Student: How does a binder grip a site where oily, aromatic and charged side chains lie side by side? The target is an OmpR/PhoB-type domain-containing protein from Bacillota, and the binder is a nanobody, numbered sequentially along its chain.

Target: MRNVFPEYKSDVILGNGELQLDPMSYNVFYKKREINLSPREFEVLYLLAQRPNWVIPKKNIYCSVWGSNYYDDQIPYKTVEHVVWKIRKKMGYDIIETLINVGYRLKKM

Starting nanobody: QVQLVESGGALVQPGGSLRLSCAASGFTSDIHVMRWYRQAPGKEREWVAGMSIRLNVISYEDSVKGRFTISRDDARNTVYLQMNSLKPEDTAVYYCNVEGGGTYWGQGTQVTVSS

Structure prediction before any mutation:
Amino acid sequence: MRNVFPEYKSDVILGNGELQLDPMSYNVFYKKREINLSPREFEVLYLLAQRPNWVIPKKNIYCSVWGSNYYDDQIPYKTVEHVVWKIRKKMGYDIIETLINVGYRLKKM
Amino acid sequence: QVQLVESGGALVQPGGSLRLSCAASGFTSDIHVMRWYRQAPGKEREWVAGMSIRLNVISYEDSVKGRFTISRDDARNTVYLQMNSLKPEDTAVYYCNVEGGGTYWGQGTQVTVSS
Repeated sequence: MRNVFPEYKSDVILGNGELQLDPMSYNVFYKKREINLSPREFEVLYLLAQRPNWVIPKKNIYCSVWGSNYYDDQIPYKTVEHVVWKIRKKMGYDIIETLINVGYRLKKM
Repeated sequence: QVQLVESGGALVQPGGSLRLSCAASGFTSDIHVMRWYRQAPGKEREWVAGMSIRLNVISYEDSVKGRFTISRDDARNTVYLQMNSLKPEDTAVYYCNVEGGGTYWGQGTQVTVSS
């Protein structure tokens, strides 16, 4: 099946166009390169990009992206850490900052 | 077995309304994007509207903005396209497209807008 790929209107553009996130296609452009993220990697990055430089706790990231409402001691924080590690592997260590014992934030561009 | 079933296509006069449905079943992975495309005879398939379910974002192609509304019923795994103020140029086969552990397409439903 062949389609003319339409241009979606991405709602997140940061750093004067350095980072662009399109939630309709799950496409990411960073420093003029297309970055191939998994759906969960995109969703975590997109969440952090809503308020750059604001820290989001790991629990809040997990619940927002995976939709879980179970007890705090049952939150699989390692799942969030692994996704952040994969984002950093693909986009560089400077994209997301860890605040120890607090959470993660998208660094200001 | 994954299935997408579109329904609601009909012959309607200009200015009329139709509501298309796309019922999704058999998915074992989370559905994260649901979209509507259309294809007129002799033309390429074009995107009409989309919903990023997990990010709660809705977007429309410019020519249908304000006339068409995409919505979803989570309980029934169904996405709708409400089409108002229909024009002859909206005549096409409308296809449902879903991303969820793969890319899936329905068989299409015919919409004809004719005076």

Tutor: It has to cover greasy surface without stranding charges or backbone groups that give up their water. All structures and outcomes here are computed by a model, not measured.

Student: What does the swap V33L do in the binder's CDR1?

Tutor: The starting design has no reliable placement, so V33 has no known partners. The variant scores above it and becomes the working design. L33 rests against the target's M24, S25 and Y26. Leucine's extra reach probably lets it settle on this loop and the adjoining strand.

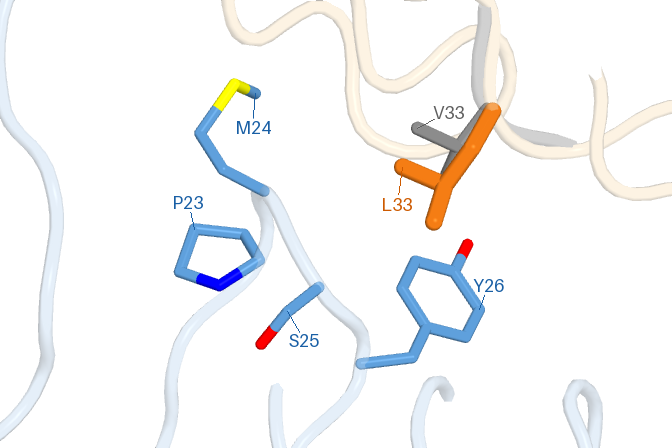
V33L by target P23, M24, S25 and Y26, with the old binder laid onto the new pose; in close-ups the old side chain is gray, the new one orange and target residues blue. Each close-up shows one of several predicted models, with close polar atoms joined by dashes; some don't hold up in repeat predictions, and the text doesn't count them.

Student: Binder D30 forms a salt bridge with target R40. What about D30E?

Tutor: Predicted binding is about the same, so D30 stays. E30 makes the same bridge, suggesting that either length of acid can reach the flexible arginine.

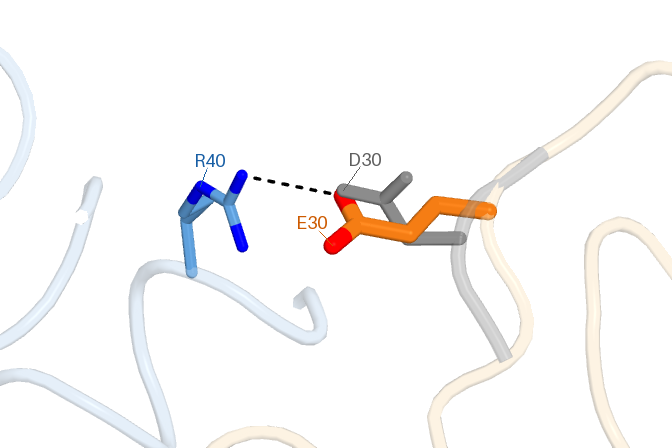
D30E with target R40.

Student: In CDR2, G50 grazes target M24, while V57 lies against P23 and M24. How do G50V and V57N fare together?

Tutor: They score far below the working design, and the model cannot place the variant reliably. Valine may crowd the space glycine leaves, or asparagine may be too polar for a nonpolar patch. The pair doesn't tell us which.

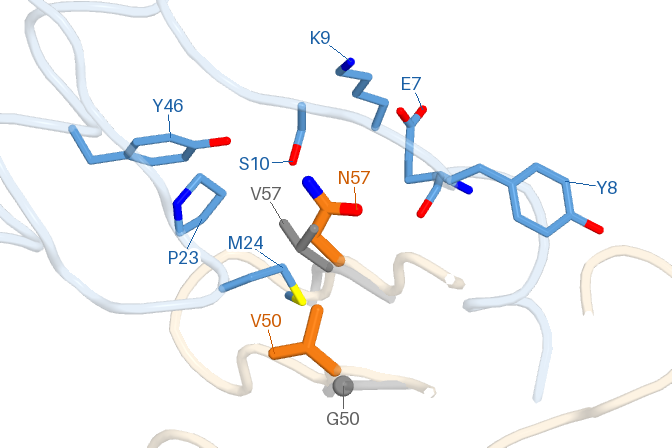
G50V and V57N laid onto the earlier pose, with target residues including P23, M24 and Y46.

Student: And G50Q alone, at that same light contact with M24?

Tutor: Predicted binding is much weaker, again without a dependable pose. A change at position 50 is thus enough to do the damage, perhaps because there is no room for a side chain.

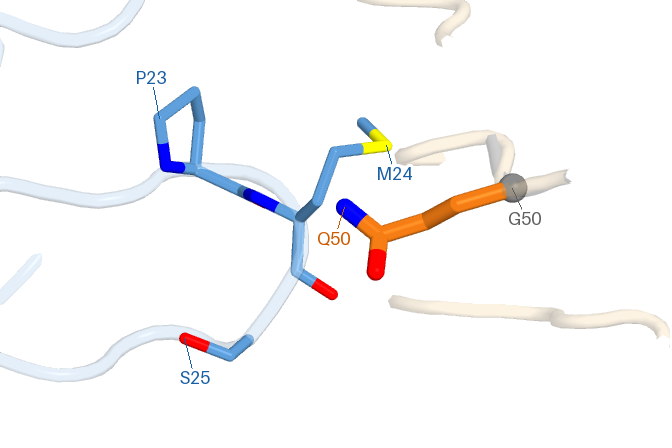
G50Q laid onto the earlier pose, with target P23, M24 and S25.

Student: Back in CDR1, H32 sits against target Y26 and P39. What happens with H32L?

Tutor: That swap is predicted to boost binding, and it joins the working design. L32 touches the same residues. An aromatic ring and a proline offer mostly nonpolar surface, which plausibly suits leucine better than the more polar histidine.

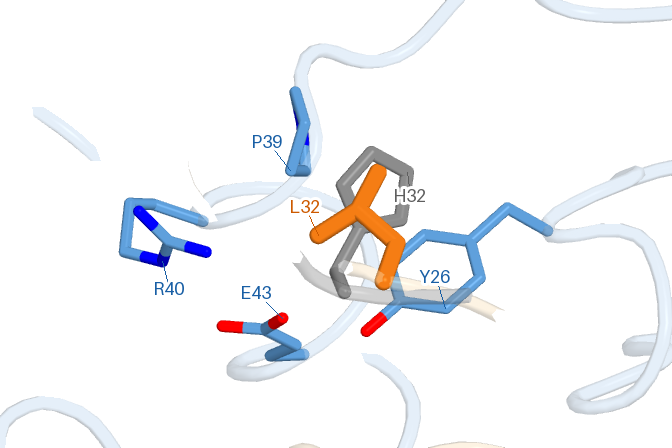
H32L with target Y26, P39, R40 and E43.

Student: Next is G50L with R54M. Besides G50's brush with M24, what do the old residues touch?

Tutor: Binder R54 lies against target R40 and E43, despite sharing R40's charge. It forms a salt bridge with E43 and a hydrogen bond to the backbone of V65. The variant scores far below the working design. It adopts a different pose, with L50 on target N69 and M54 on target P6, L47 and Q50. Added bulk at 50 and lost polar bonds at 54 could each be responsible.

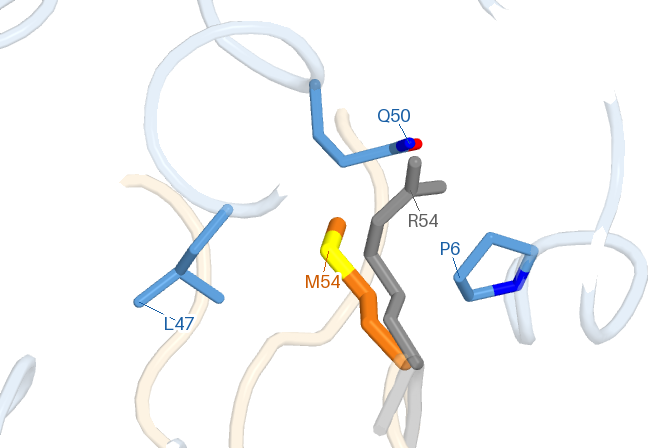
R54M with target P6, L47 and Q50, the old binder laid onto the new pose.

Student: What about D30E together with E99R? D30 pairs with target R40, and E99, in CDR3, has no consistent partner.

Tutor: Predicted binding is stronger, and both swaps are carried forward. E30 keeps the salt bridge, while R99 donates a hydrogen bond to the backbone of target S25. The earlier neutral result for D30E hints that this new bond matters, but E99R is never tested alone.

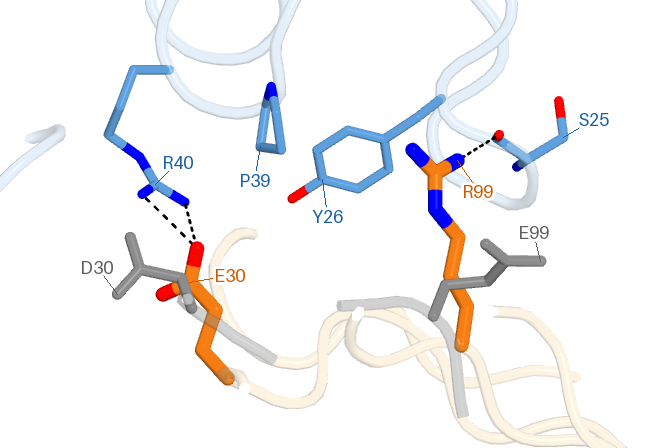
D30E and E99R with target S25, Y26, P39 and R40.

Student: In CDR2, L55 nestles among target P23, Y26, F42, E43 and Y46, and I58 just brushes Y8 and M24. What do L55V and I58R do?

Tutor: Together they are predicted to diminish binding sharply. The pose shifts: V55 only skims target G17 and Q20, R58 finds no lasting partner, and the binder's framework W47 loses M24. Valine may be too short for that largely aromatic pocket, though the new charge at 58 could also contribute.

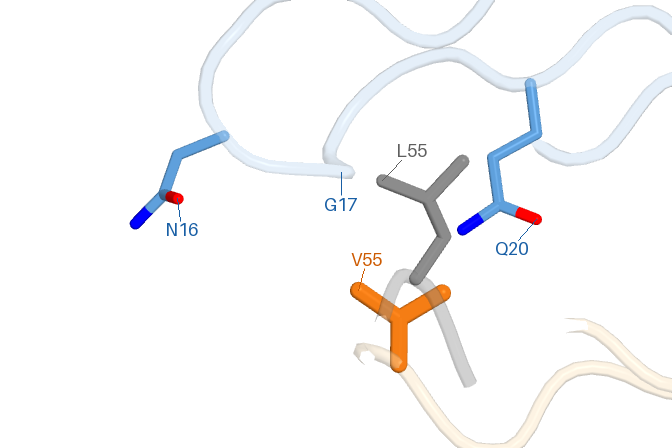
L55V with target N16, G17 and Q20, the old binder laid onto the new pose.

Student: G100 in CDR3 makes no regular contact with the target. Does G100S matter?

Tutor: The variant scores level with the working design and is not kept. Serine finds no partner either, so its hydroxyl apparently adds nothing to the interface.

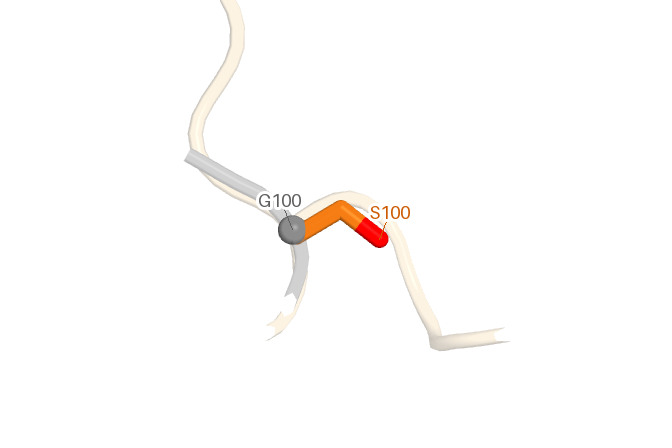
G100S, with no target residue near enough to draw.

Student: And T103D, at another CDR3 position without a steady partner?

Tutor: Predicted binding is essentially unchanged, and T103 stays. D103 also remains clear of the target, so its charge probably just faces water.

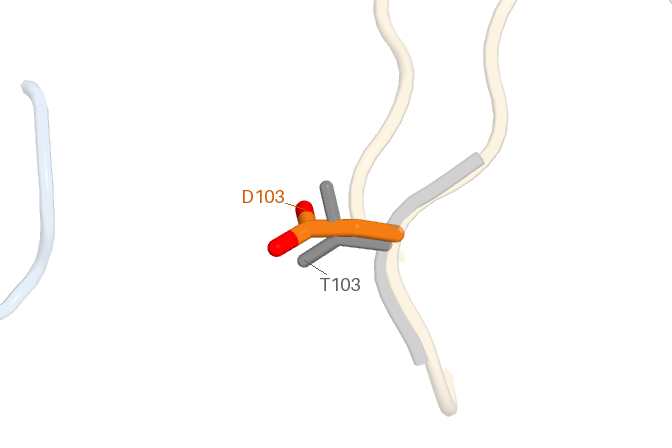
T103D, with no target residue within drawing range.

Student: Binder E30 bridges to R40, and L33 covers M24, S25 and Y26. How about E30D with L33P?

Tutor: This variant scores far below the working design and has no trustworthy pose. Both acids serve at position 30 in earlier designs, which casts suspicion on proline. It lacks leucine's reach and constrains the backbone.

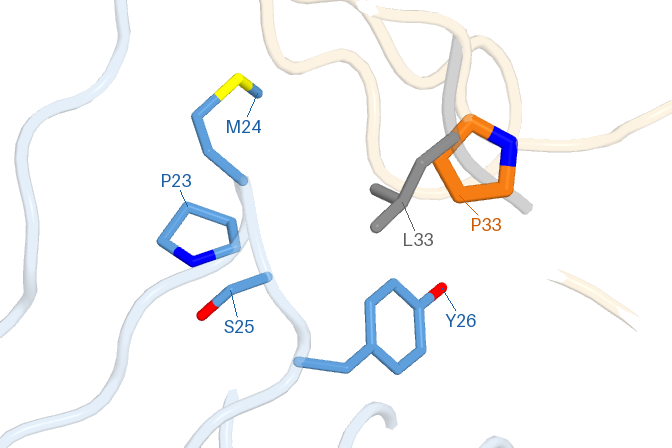
L33P laid onto the earlier pose, with target P23, M24, S25 and Y26.

Student: What if L32S and L33I replace the leucine on Y26 and P39 and its neighbor on M24, S25 and Y26?

Tutor: Predicted binding is far weaker, and no placement is convincing. Serine gives up nonpolar surface, while isoleucine branches next to the backbone, like the original valine, and may fit poorly. Their effects cannot be separated here.

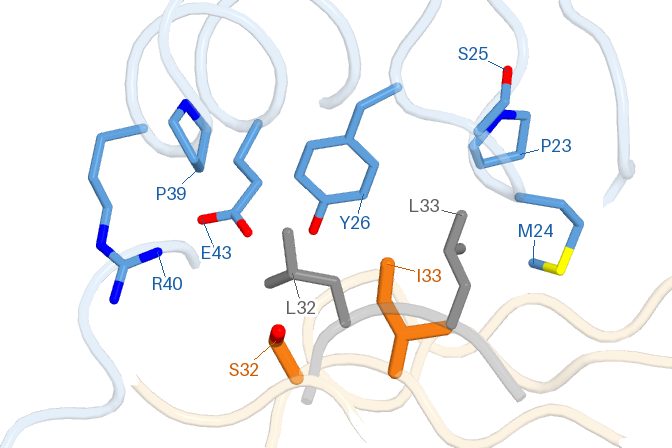
L32S and L33I with target residues including M24, S25, Y26 and P39.

Student: Then comes L32Y with R35S. L32 touches Y26 and P39, and binder R35 hydrogen-bonds to the backbone of target M24.

Tutor: The pair scores below the working design. Y32 still meets Y26 and P39, but S35 only grazes M24, the pose shifts, and L33 loses Y26. The larger ring may displace the binder, or the missing hydrogen bond may let it slip.

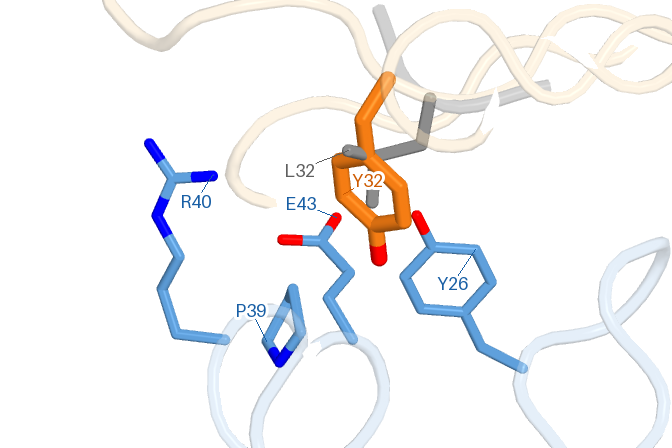
L32Y with target Y26, P39, R40 and E43.

Student: What does G50S do to glycine's slight contact with M24?

Tutor: It is predicted to diminish binding greatly. S50 still skims M24, but L33 loses S25, R35 loses its hydrogen bond to M24, and W47 comes off M24. Every replacement tried at 50 is in a much poorer variant, suggesting that glycine leaves the room its neighbors need to close around the methionine.

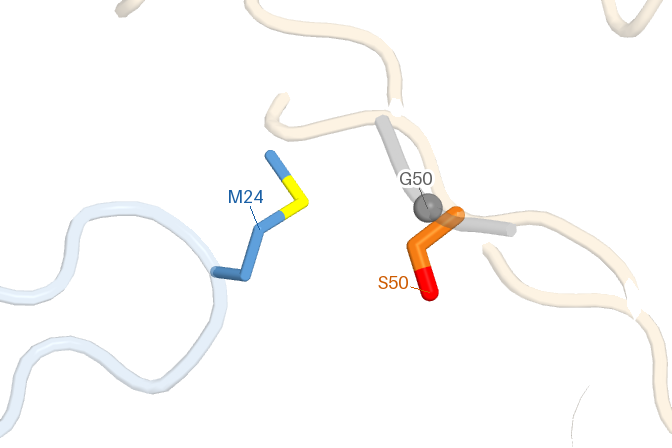
G50S with target M24.

Student: In CDR2, S52 hydrogen-bonds to the backbone of target P23, and R54 engages R40, E43 and V65. What about S52L with R54N?

Tutor: They score far below the working design, leaving the pose unresolved. Leucine has no hydroxyl to offer P23, and asparagine is short and uncharged, so either loss could explain it.

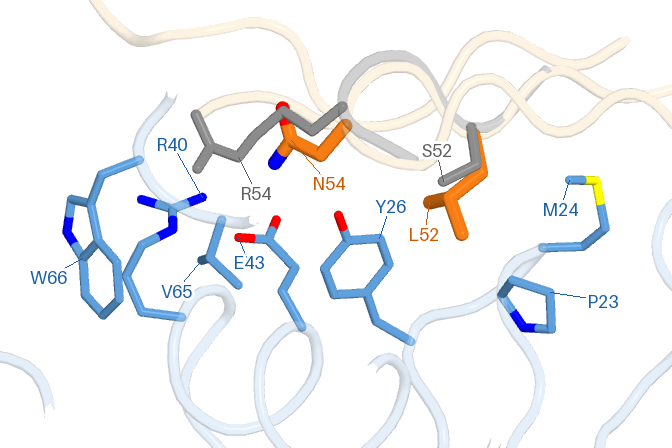
S52L and R54N laid onto the earlier pose, with target residues including P23, R40, E43 and V65.

Student: And R54K alone, where arginine bridges to E43, bonds to V65 and lies against R40?

Tutor: Predicted binding is weaker. K54 retains the salt bridge and the backbone hydrogen bond, and rests on E43 and V65. It stays near R40's positive charge but no longer lies against that residue. Charge alone seems insufficient, and arginine's broad, flat tip may fit better.

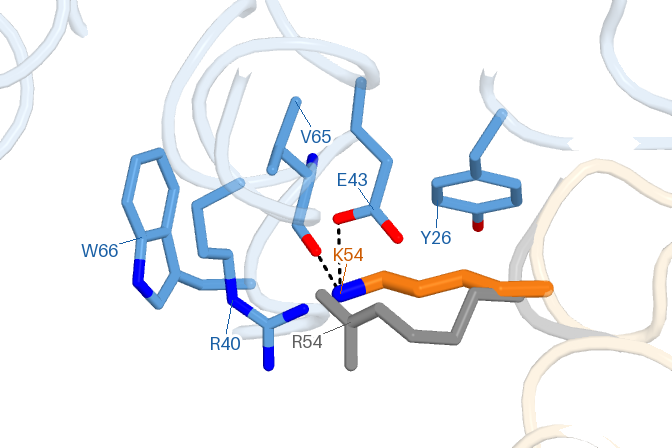
R54K with target Y26, R40, E43, V65 and W66.

Student: How does L32D fare in leucine's place on Y26 and P39?

Tutor: It scores far below the working design. D32 hardly reaches either residue, and a new contact between binder R99 and Y26 does not compensate. A short, charged side chain is probably a poor cover for this nonpolar surface.

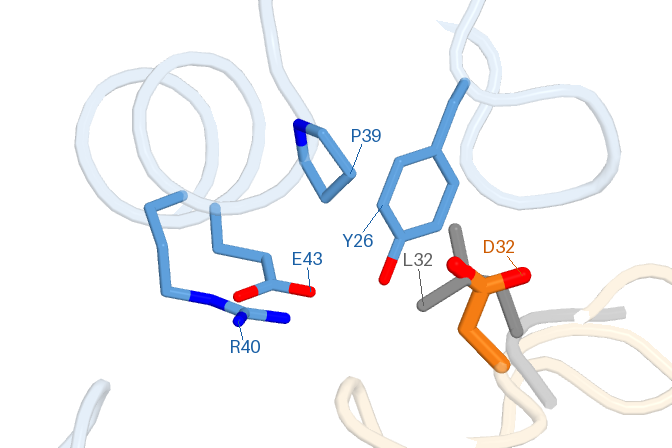
L32D with target Y26, P39, R40 and E43.

Student: And L33Y, where leucine spans M24, S25 and Y26?

Tutor: Predicted binding is much weaker. Y33 keeps M24 and S25 but misses Y26, the pose shifts, and W47 loses M24. Tyrosine seems too large, so this position appears to select for shape as well as greasiness.

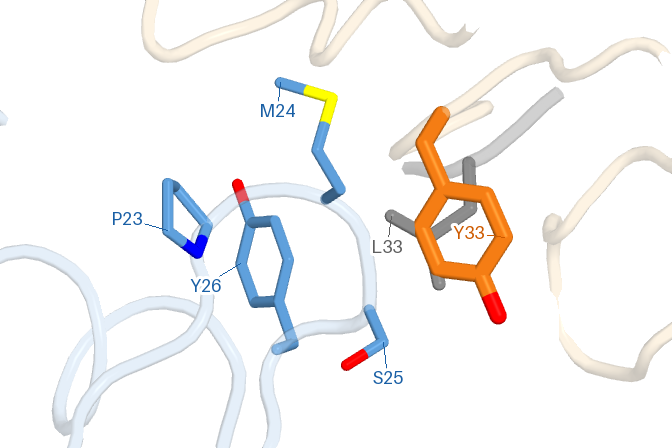
L33Y with target P23, M24, S25 and Y26.

Student: Which design comes out best overall?

Tutor: The one carrying D30E, H32L, V33L and E99R. It scores far above the start, and its predicted interface is moderately confident.

Final nanobody: QVQLVESGGALVQPGGSLRLSCAASGFTSEILLMRWYRQAPGKEREWVAGMSIRLNVISYEDSVKGRFTISRDDARNTVYLQMNSLKPEDTAVYYCNVRGGGTYWGQGTQVTVSS

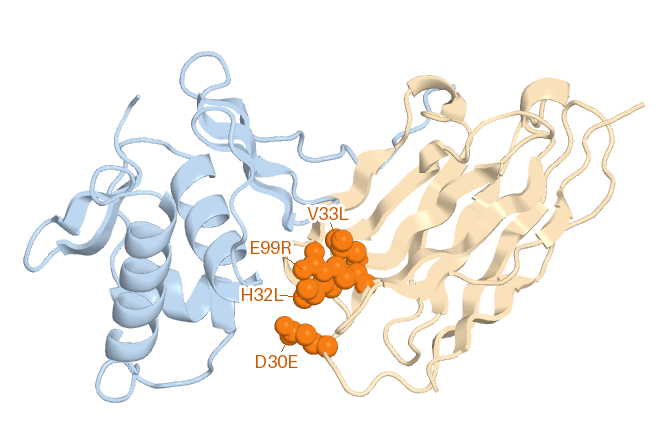
The final complex, with the target pale blue, the binder pale orange and side chains that differ from the start as orange spheres.

Student: So what does this target want from a binder?

Tutor: The predictions favor a close nonpolar fit around the target's P23 to Y26 stretch. On the binder, that means leucine at 32 for Y26 and P39, at 33 for M24 through Y26, and at 55 for the pocket including F42 and Y46. W47, V57 and S59 also surround M24, with glycine at 50 apparently leaving room.

They also favor hydrogen bonds to the target's backbone, from R35 to M24, S52 to P23 and R99 to S25, though none is tested in isolation. The charged helix is served by either acid at 30 for R40 and by arginine at 54 for E43, an arginine that also reaches V65's backbone.

They disfavor a side chain at 50, an acid at 32, a bulky ring at 33 and even lysine at 54. The swaps at 100 and 103, away from the target, make no appreciable predicted difference.